# Substitutions in a nanobody modelled against an Escherichia DUF1311 protein

## The starting design

The starting design was a 125-residue nanobody (VHH), modelled with its CDR3 loop lying along a strand of the target, a DUF1311 domain-containing protein from Escherichia. All structures and binding outcomes described here were computed predictions, not measurements.

Target sequence: MKQIIEKALTVLLMIYAGSAAAEGKVNDLCHIGNRVDKLEITNYPQGYTSPVSIDEGRLNEIYKYKVEITDLDDKESKKIVELLQMDYAEQEENVTNLRWRVNITSYQNKKCDIYFDGFGLCGKINGENVCFRHNEMIRWIESHISVFLHSVNE

Starting nanobody sequence: QVQLQESGGGLVQAGGSLRLSCTTSGFTFNIYSMSWFRQAPGEEREFVGAINLSSGRTDYADSVKGRFTISRDNAKNTFYLQMNSLKTEDTAVYYCAALLIDRGGGGRLSATIYWGQGTQVTVSS

This is the structural model for those sequences.
């Protein structure tokens, strides 16, 4: 009886937490309009180690690569806004293995700061801990910085 | 600031050749490398090739090796993509990109990437 009640409460809490724990589109937090001015990408590659957790502050201290992409056209801007329609779910646990930062600046001077772990499974949006259901943003970013990756042999 | 303009795109039959140009302006003496990318409808942007401006070394995607050649005209601030033995799968918008690198302390690298607006290449069978 006690174990059945505990299992029922666990399932109810998961259902309720999922429904009440803000799910949505990333752009509902970013507010990036129809024109992107630039991307700034910060990376601490997966092959590098850290003796301590990598939060936002630490990532911005230890990064190996920072890449700025400017002069985005309308197709690129639409793609970025499309990528920002990816689903997120808030979570309570702090995400401590951040390897990517993506800072998006629009011509309307809206800014969005997105952090990802190495696989893009979880991260932070404007300081909120989140996980992503279907995230293609890291792959898209890597394709657009591949000129840098090819040039530095790393 | 660096500005890039591609030109030379168009319609060509399979097996044919085409030469794309990328003209650079602005603070071009700081460019570390120049690259070509392409994007077909519904696909992600794909690396085609690059030239390092200091060493002159070139690198190419496997899909274009032996068919495409990157070159530079130093006097005109222009980079070329010579495309030979064209195939229908080469149909795409072709973009040039400039990479500027700033080497910071502690093994840190900072970079800026400038993209051109693209030029359409269509290869018909």
């Amino acid at each position: 009886m006690k174990q059945i009640i505990e299992k029922a409460l666990t399932v109810l809490l998961m259902i309720y937490a999922g429904s009440a724990a803000a799910e949505g589109k990333v752009n509902d937090l970013c507010h990036i309009g129809n024109r992107v001015d630039k991307l700034e990408i910060t990376n601490y590659p997966q092959g590098y180690t850290s003796p301590v957790s990598i939060d936002e502050g630490r990532l911005n201290e230890i990064y190996k690569y920072k890449v700025e992409i400017t002069d985005l056209d309308d197709k690129e801007s639409k793609k970025i806004v499309e990528l920002l329609q990816m689903d997120y779910a808030e979570q309570e646990e702090n995400v401590t293995n951040l390897r990517w930062r993506v800072n998006i600046t629009s011509y309307q001077n809206k800014k969005c700061d997105i952090y990802f772990d190495g696989f893009g499974l979880c991260g932070k949006i404007n300081g909120e801990n989140v996980c992503f259901r279907h995230n293609e943003m890291i792959r898209w970013i890597e394709s657009h910085i591949s000129v840098f990756l090819h040039s530095v042999n790393e | 600031q660096v500005q890039l303009q591609e030109s030379g795109g168009g319609l060509v039959q399979a097996g044919g050749s085409l030469r794309l140009s990328c003209t650079t302006s602005g603070f071009t003496f700081n460019i570390y490398s120049m690259s070509w990318f392409r994007q077909a409808p519904g696909e992600e942007r794909e690396f085609v090739g690059a030239i390092n401006l200091s060493s002159g070394r070139t690198d190419y995607a496997d899909s274009v090796k032996g068919r495409f050649t990157i070159s530079r005209d130093n006097a005109k601030n222009t980079f070329y993509l010579q495309m030979n033995s064209l195939k229908t799968e080469d149909t795409a918008v072709y973009y040039c990109a400039a990479l500027l690198i700033d080497r910071g302390g502690g093994g840190r690298l900072s970079a800026t990437i400038y993209w051109g607006q693209g030029t359409q290449v269509t290869v018909s069978s």

Residues are numbered sequentially along each chain, not by an antibody scheme. Binder residues Leu109, Ala111 and Ile113 paired through backbone hydrogen bonds with the target segment from Lys64 to Thr70. Binder Leu99, Leu109 and Ala111 also met Phe148 in a target helix, while framework Phe37 and Trp115 rested against target Val147 and His144, respectively. Each variant was made from, and compared with, the best design so far, called the parent.

## Thr112→Lys

Thr112→Lys in CDR3 gave a poorer predicted binder and was not kept. The threonine had rested against target Glu68, but the lysine variant could not be placed reliably on the target. An opposite charge beside the glutamate was evidently not enough.

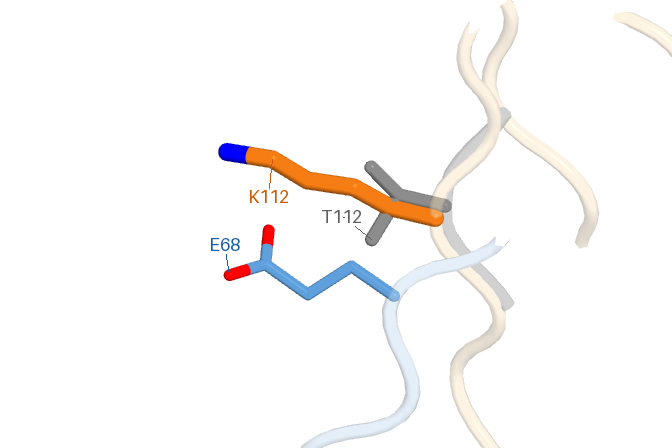
Thr112→Lys beside target Glu68, with the old side chain in gray, the new one in orange and the target in blue. The close-ups each come from a single predicted structure, whose polar contacts are dashed; only those that persist from model to model count as bonds in the text.

## Arg108→Ser

Arg108→Ser, also in CDR3, was expected to hurt binding. The arginine had hydrogen-bonded to the backbone of target Glu61 and lain against target Tyr63. Serine is probably too short to do the same, although the variant yielded no dependable pose in which to check this.

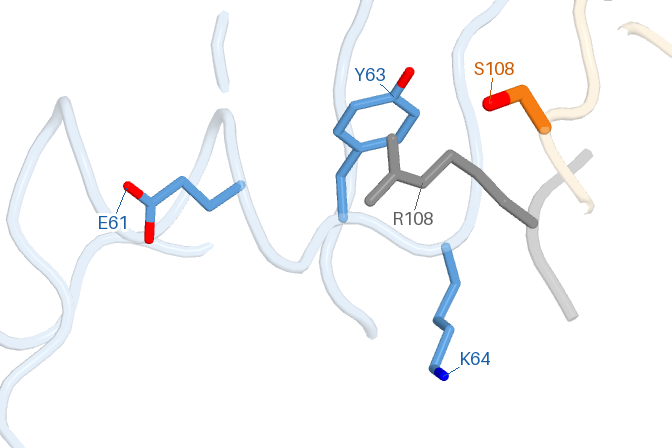
Arg108→Ser, overlaid on the parent's pose, with target Glu61, Tyr63 and Lys64.

## Leu109→Trp

The CDR3 variant Leu109→Trp was a poorer predicted binder, so the starting design remained the parent. Leucine had sat among target Tyr65, Phe148 and Val152. No convincing complex emerged with tryptophan, whose indole ring may be too large for this space between strand and helix.

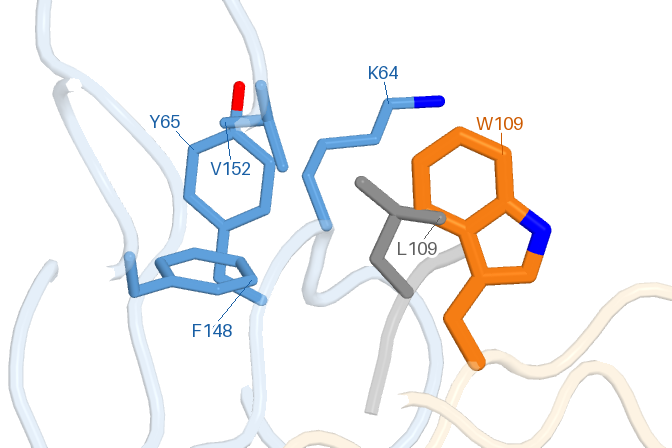
Leu109→Trp, overlaid on the parent's pose, with target Lys64, Tyr65, Phe148 and Val152.

## Leu109→Ile

Leu109→Ile was expected to help binding and was carried forward. Isoleucine kept the backbone hydrogen bonds to target Lys64 and Lys66 and the contacts with Tyr65 and Val152, though not with Phe148.

Elsewhere, binder Tyr32 gained a hydrogen bond to the backbone of target Ser151, binder Arg57 formed a salt bridge with target Glu154, and the backbone of binder Gly107 bonded to target Lys64. Beta-branched residues favor an extended backbone, so isoleucine may have suited the strand pairing and let neighboring loops settle against the target.

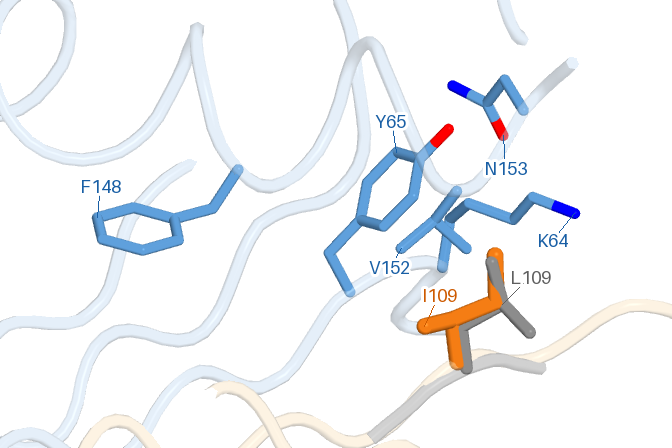
Leu109→Ile with target Lys64, Tyr65, Phe148, Val152 and Asn153.

## Leu99→Tyr

Leu99→Tyr, near the start of CDR3, produced a far poorer predicted binder than the Ile109 parent. Leucine had made a nonpolar contact with target Phe148, whereas the variant's position on the target was uncertain. A longer, rigid ring with a polar tip may not fit against this part of the helix.

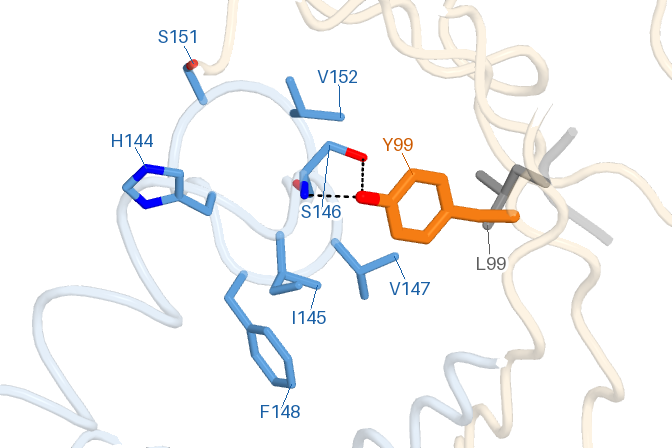
Leu99→Tyr beside the target helix, including His144, Val147, Phe148, Ser151 and Val152.

## Tyr114→Arg

The CDR3 substitution Tyr114→Arg was expected to hurt and was dropped. Tyrosine had only grazed target Thr70 and Asp71, and arginine formed a salt bridge with Asp71. However, binder Arg45 lost its contact with target Glu76, and binder Tyr95 and Gly107 lost their hydrogen bonds to target Asp73 and Lys64, respectively. These losses may have outweighed the new ion pair.

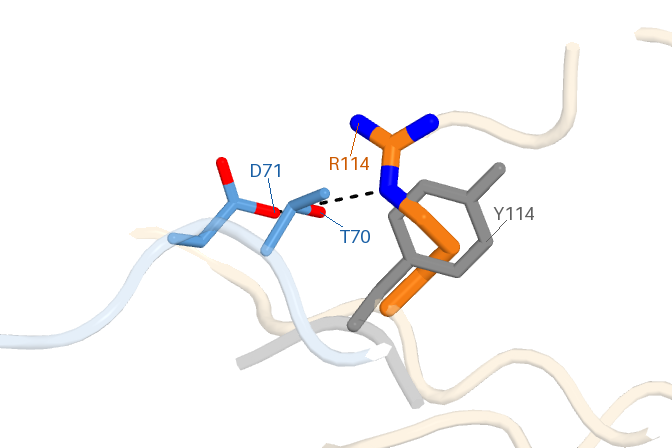
Tyr114→Arg with target Thr70 and Asp71.

## Ile113→Tyr

With Ile113→Tyr in CDR3, the nanobody was a much poorer predicted binder. In the parent, isoleucine nestled against target Val67, Ile69 and Phe148 while its backbone paired with Glu68 and Thr70. The variant had no trustworthy pose. Tyrosine plausibly crowded this hydrophobic patch, which could also have disturbed the backbone pairing.

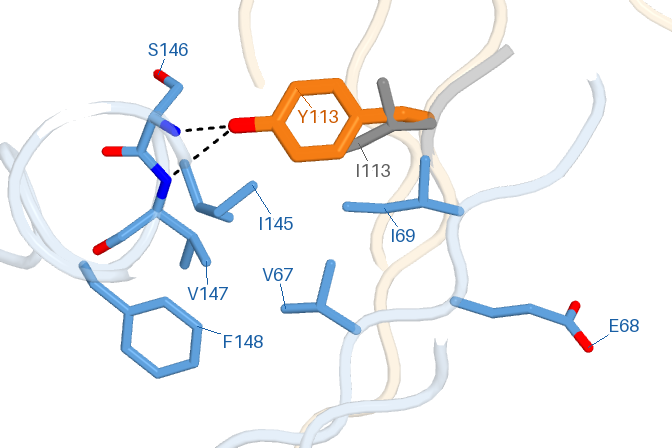
Ile113→Tyr with target residues including Val67, Glu68, Ile69, Ile145 and Phe148.

## Ala111→Met

Ala111→Met in CDR3 was expected to help greatly, and it joined Ile109 in the parent. Alanine's methyl group had reached only target Val67. Methionine preserved the backbone bonds to target Lys66 and Glu68 and spread across Tyr65, Val67, Phe148, Leu149 and Val152.

Its flexible, nonpolar chain probably filled room that alanine had left between the target's strand and helix. That apparently outweighed the loss of contacts from binder Ala97 to target Phe148 and from binder Ile101 to target Val152, and of a hydrogen bond from binder Arg108 to the backbone of target Tyr63.

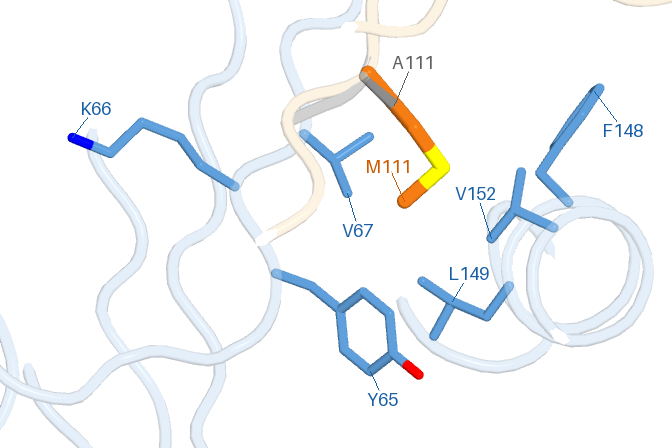
Ala111→Met with target Tyr65, Lys66, Val67, Phe148, Leu149 and Val152.

## Tyr32→His

In CDR1, Tyr32→His made a poorer predicted binder and was set aside. Tyrosine had hydrogen-bonded to the backbone of target Ser151 and leaned on Val152. Histidine scarcely reached either residue, suggesting that it was too short to use its own hydrogen-bonding ability here.

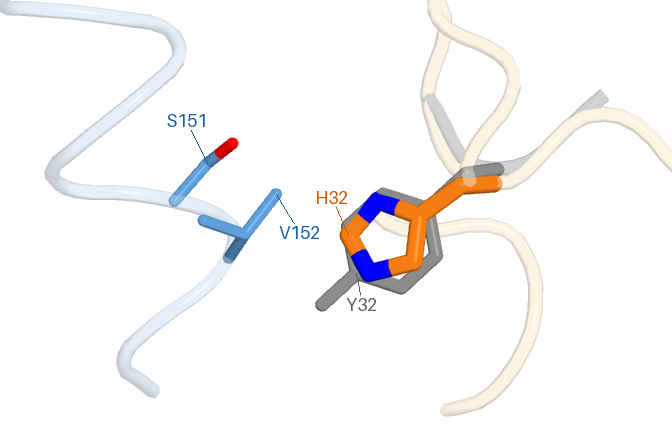
Tyr32→His with target Ser151 and Val152.

## Leu99→Ile

Leu99→Ile was expected to hurt binding severely, and leucine was retained. Isoleucine still touched target Phe148, and binder Ile101 even regained its contact with target Val152. The contacts therefore did not explain the result, though branching closer to the backbone may fit poorly at this position.

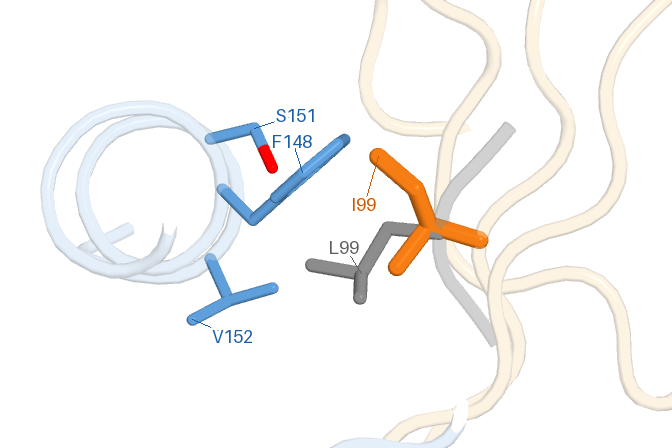
Leu99→Ile with target Phe148, Ser151 and Val152.

## Ala97→Trp

Ala97→Trp, at the base of CDR3, yielded a far poorer predicted binder. Alanine had been in marginal contact with target Phe148, and with tryptophan no reliable arrangement of the complex was found. The slight contact may have reflected a tucked-in position with little room for a large ring.

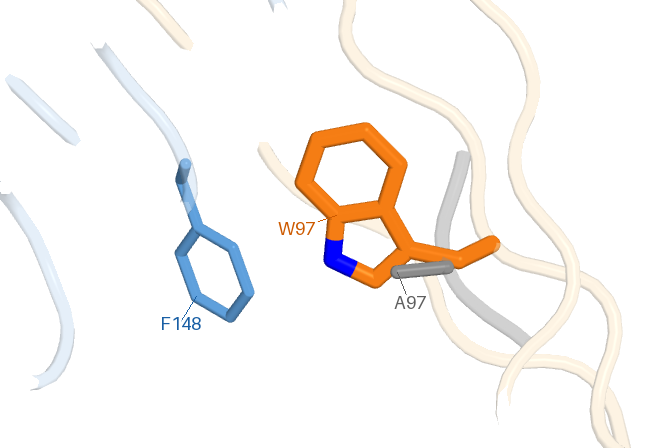
Ala97→Trp with target Phe148.

## Ile101→Val

The CDR3 variant Ile101→Val was a better predicted binder and became the parent, retaining Ile109 and Met111. Isoleucine had only brushed target Val152, whereas valine sat against it. Removing a carbon while keeping a branched, nonpolar side chain may have let the loop lie closer to the helix.

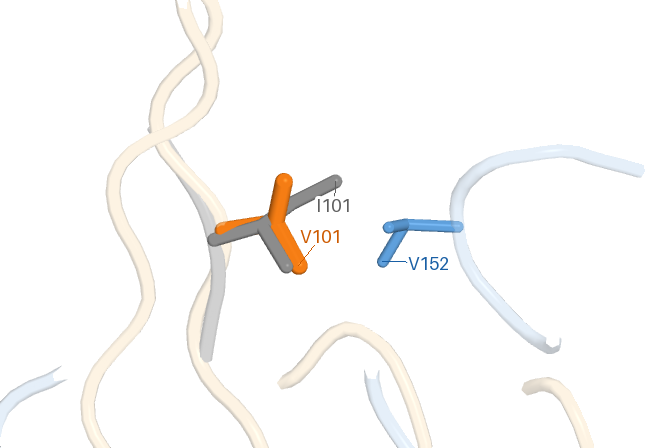
Ile101→Val with target Val152.

## Tyr32→Leu

Tyr32→Leu was expected to hurt relative to the new parent. Leucine contacted target Ser151 and Val152 but could not supply tyrosine's hydrogen bond to the Ser151 backbone. Binder Asn52 gained a hydrogen bond to target Glu154, while binder Met111 lost contact with target Phe148. Together with the histidine variant, this suggested that both tyrosine's reach and its hydroxyl mattered.

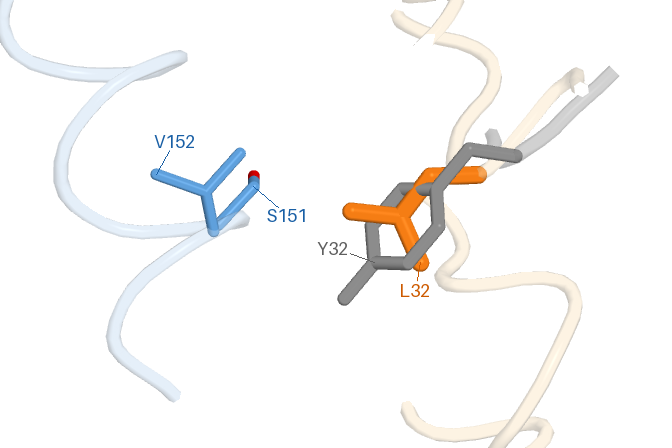
Tyr32→Leu with target Ser151 and Val152.

## Met111→Pro

Met111→Pro left the nanobody a far poorer predicted binder. Methionine had paired with the backbone of target Lys66 and Glu68 and contacted Phe148, Leu149 and Val152, but the variant could not be positioned with confidence. Proline lacks a backbone NH and fits poorly in a strand, so it probably disrupted the pairing as well as removing the long side chain.

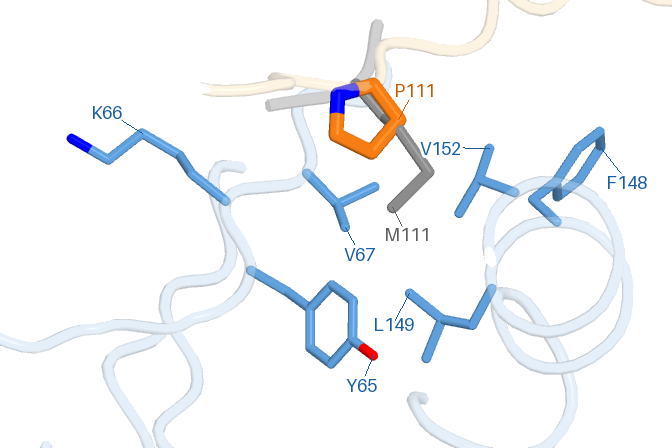
Met111→Pro, overlaid on the parent's pose, with target Tyr65, Lys66, Val67, Phe148, Leu149 and Val152.

## Thr112→Ile

Thr112→Ile left predicted binding essentially unchanged and was not adopted. Isoleucine lay against target Glu68 as threonine had. The hydroxyl thus seemed dispensable, and the beta-branched shape common to both residues may explain why isoleucine was tolerated where lysine was not.

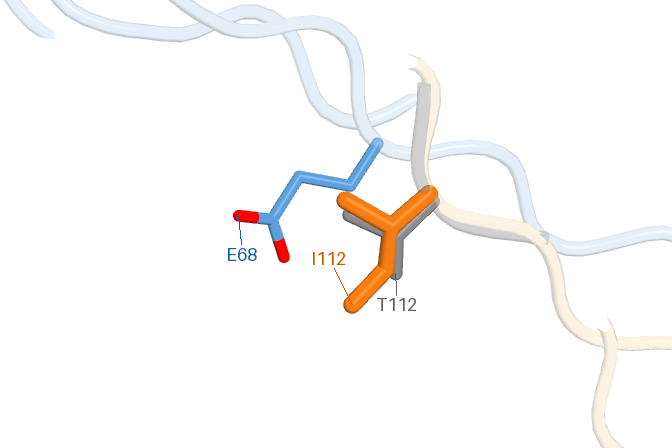
Thr112→Ile with target Glu68.

## Ile109→Gln

Ile109→Gln was expected to hurt substantially. Glutamine maintained the backbone bonds to target Lys64 and Lys66 and still touched Tyr65 and Val152, although binder Met111 lost its contact with target Phe148. A likely cost was placing a polar amide against a nonpolar surface. With the earlier variants, this pointed to a preference for a medium-sized hydrophobic residue here.

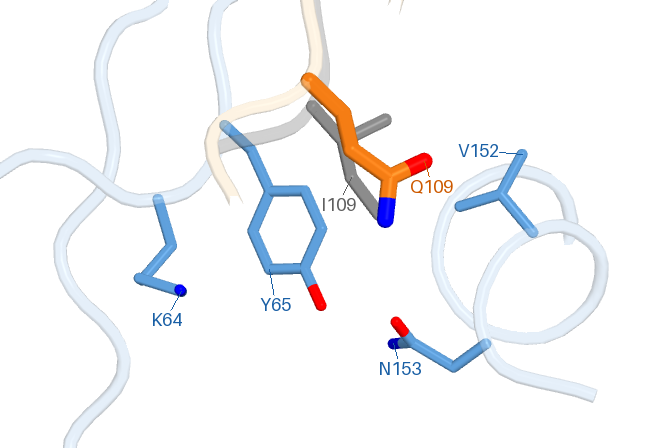
Ile109→Gln with target Lys64, Tyr65, Val152 and Asn153.

## Leu99→Ile in the Val101 parent

Leu99→Ile, now made in the parent carrying Val101, again gave a far poorer predicted binder. Contact with target Phe148 persisted, and binder Ile113 gained a backbone hydrogen bond to target Thr70. Nothing in these contacts accounted for the penalty, but its recurrence showed that it did not depend on having isoleucine at binder position 101.

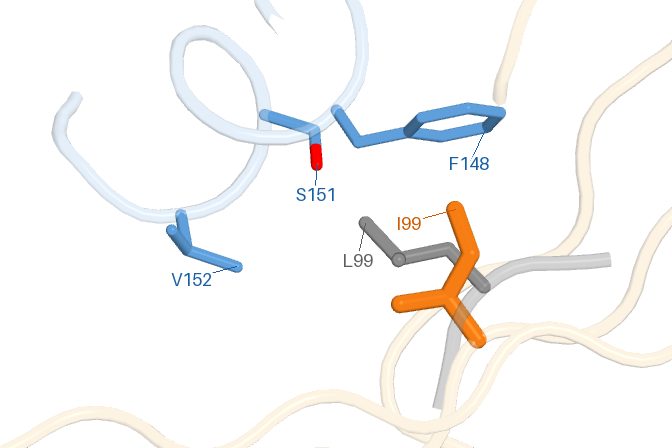
Leu99→Ile beside target Phe148, Ser151 and Val152.

## Leu99→Val

Leu99→Val was expected to hurt greatly, and the parent stood. Valine, like leucine, touched target Phe148, so the contacts again offered no explanation. Both beta-branched replacements and tyrosine had fared much worse, suggesting that this site suited leucine's particular shape and that hydrophobicity alone was insufficient.

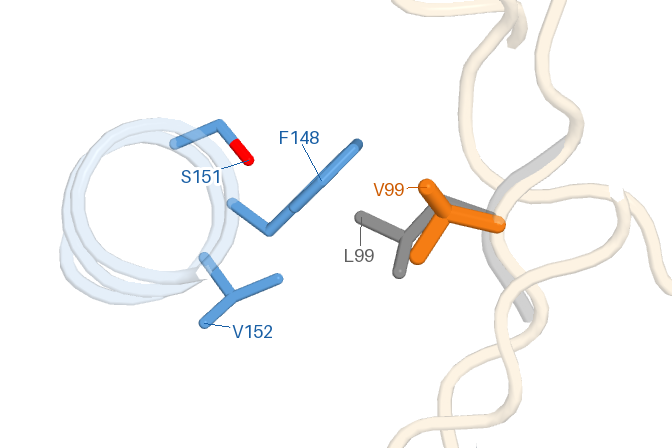
Leu99→Val with target Phe148, Ser151 and Val152.

## Ile101→Val + Leu109→Ile + Ala111→Met

The best design overall carried Ile101→Val + Leu109→Ile + Ala111→Met, all in CDR3. It was a far better predicted binder than the starting design, and its interface was modelled with confidence.

Final nanobody sequence: QVQLQESGGGLVQAGGSLRLSCTTSGFTFNIYSMSWFRQAPGEEREFVGAINLSSGRTDYADSVKGRFTISRDNAKNTFYLQMNSLKTEDTAVYYCAALLVDRGGGGRISMTIYWGQGTQVTVSS

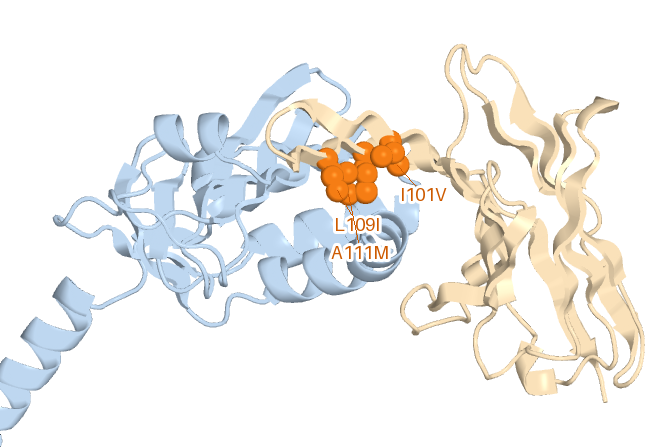
The whole final complex, with the target in pale blue, the binder in pale orange and the side chains of Ile101→Val + Leu109→Ile + Ala111→Met as orange spheres.

## What the target wants from a binder

The predictions favored a CDR3 that pairs its backbone with target Lys64 to Thr70 and directs nonpolar side chains toward target Tyr65, Val67, Ile69, Phe148, Leu149 and Val152. Alternating binder positions carried this arrangement: isoleucine at 109, a long, flexible methionine at 111 and isoleucine at 113. Position 112 accepted threonine or isoleucine.

Against the target helix, the favored binder residues were leucine at 99, compact valine at 101 and tyrosine at 32, which reached the backbone of target Ser151. Arginine was preferred to serine at 108, beside target Glu61 and Tyr63. Framework contacts with target Asp73, Val147 and Phe148 completed the interface but were not varied.

The predictions argued against large aromatic residues at binder positions 97, 99, 109 and 113, beta-branching at 99, glutamine at 109, proline at 111 and shorter side chains at 32. They also disfavored adding positive charge at 112 or 114, despite the acidic target residues nearby. Above all, they favored nonpolar side chains sized to the space between the target's strand and helix, with the backbone pairing left intact.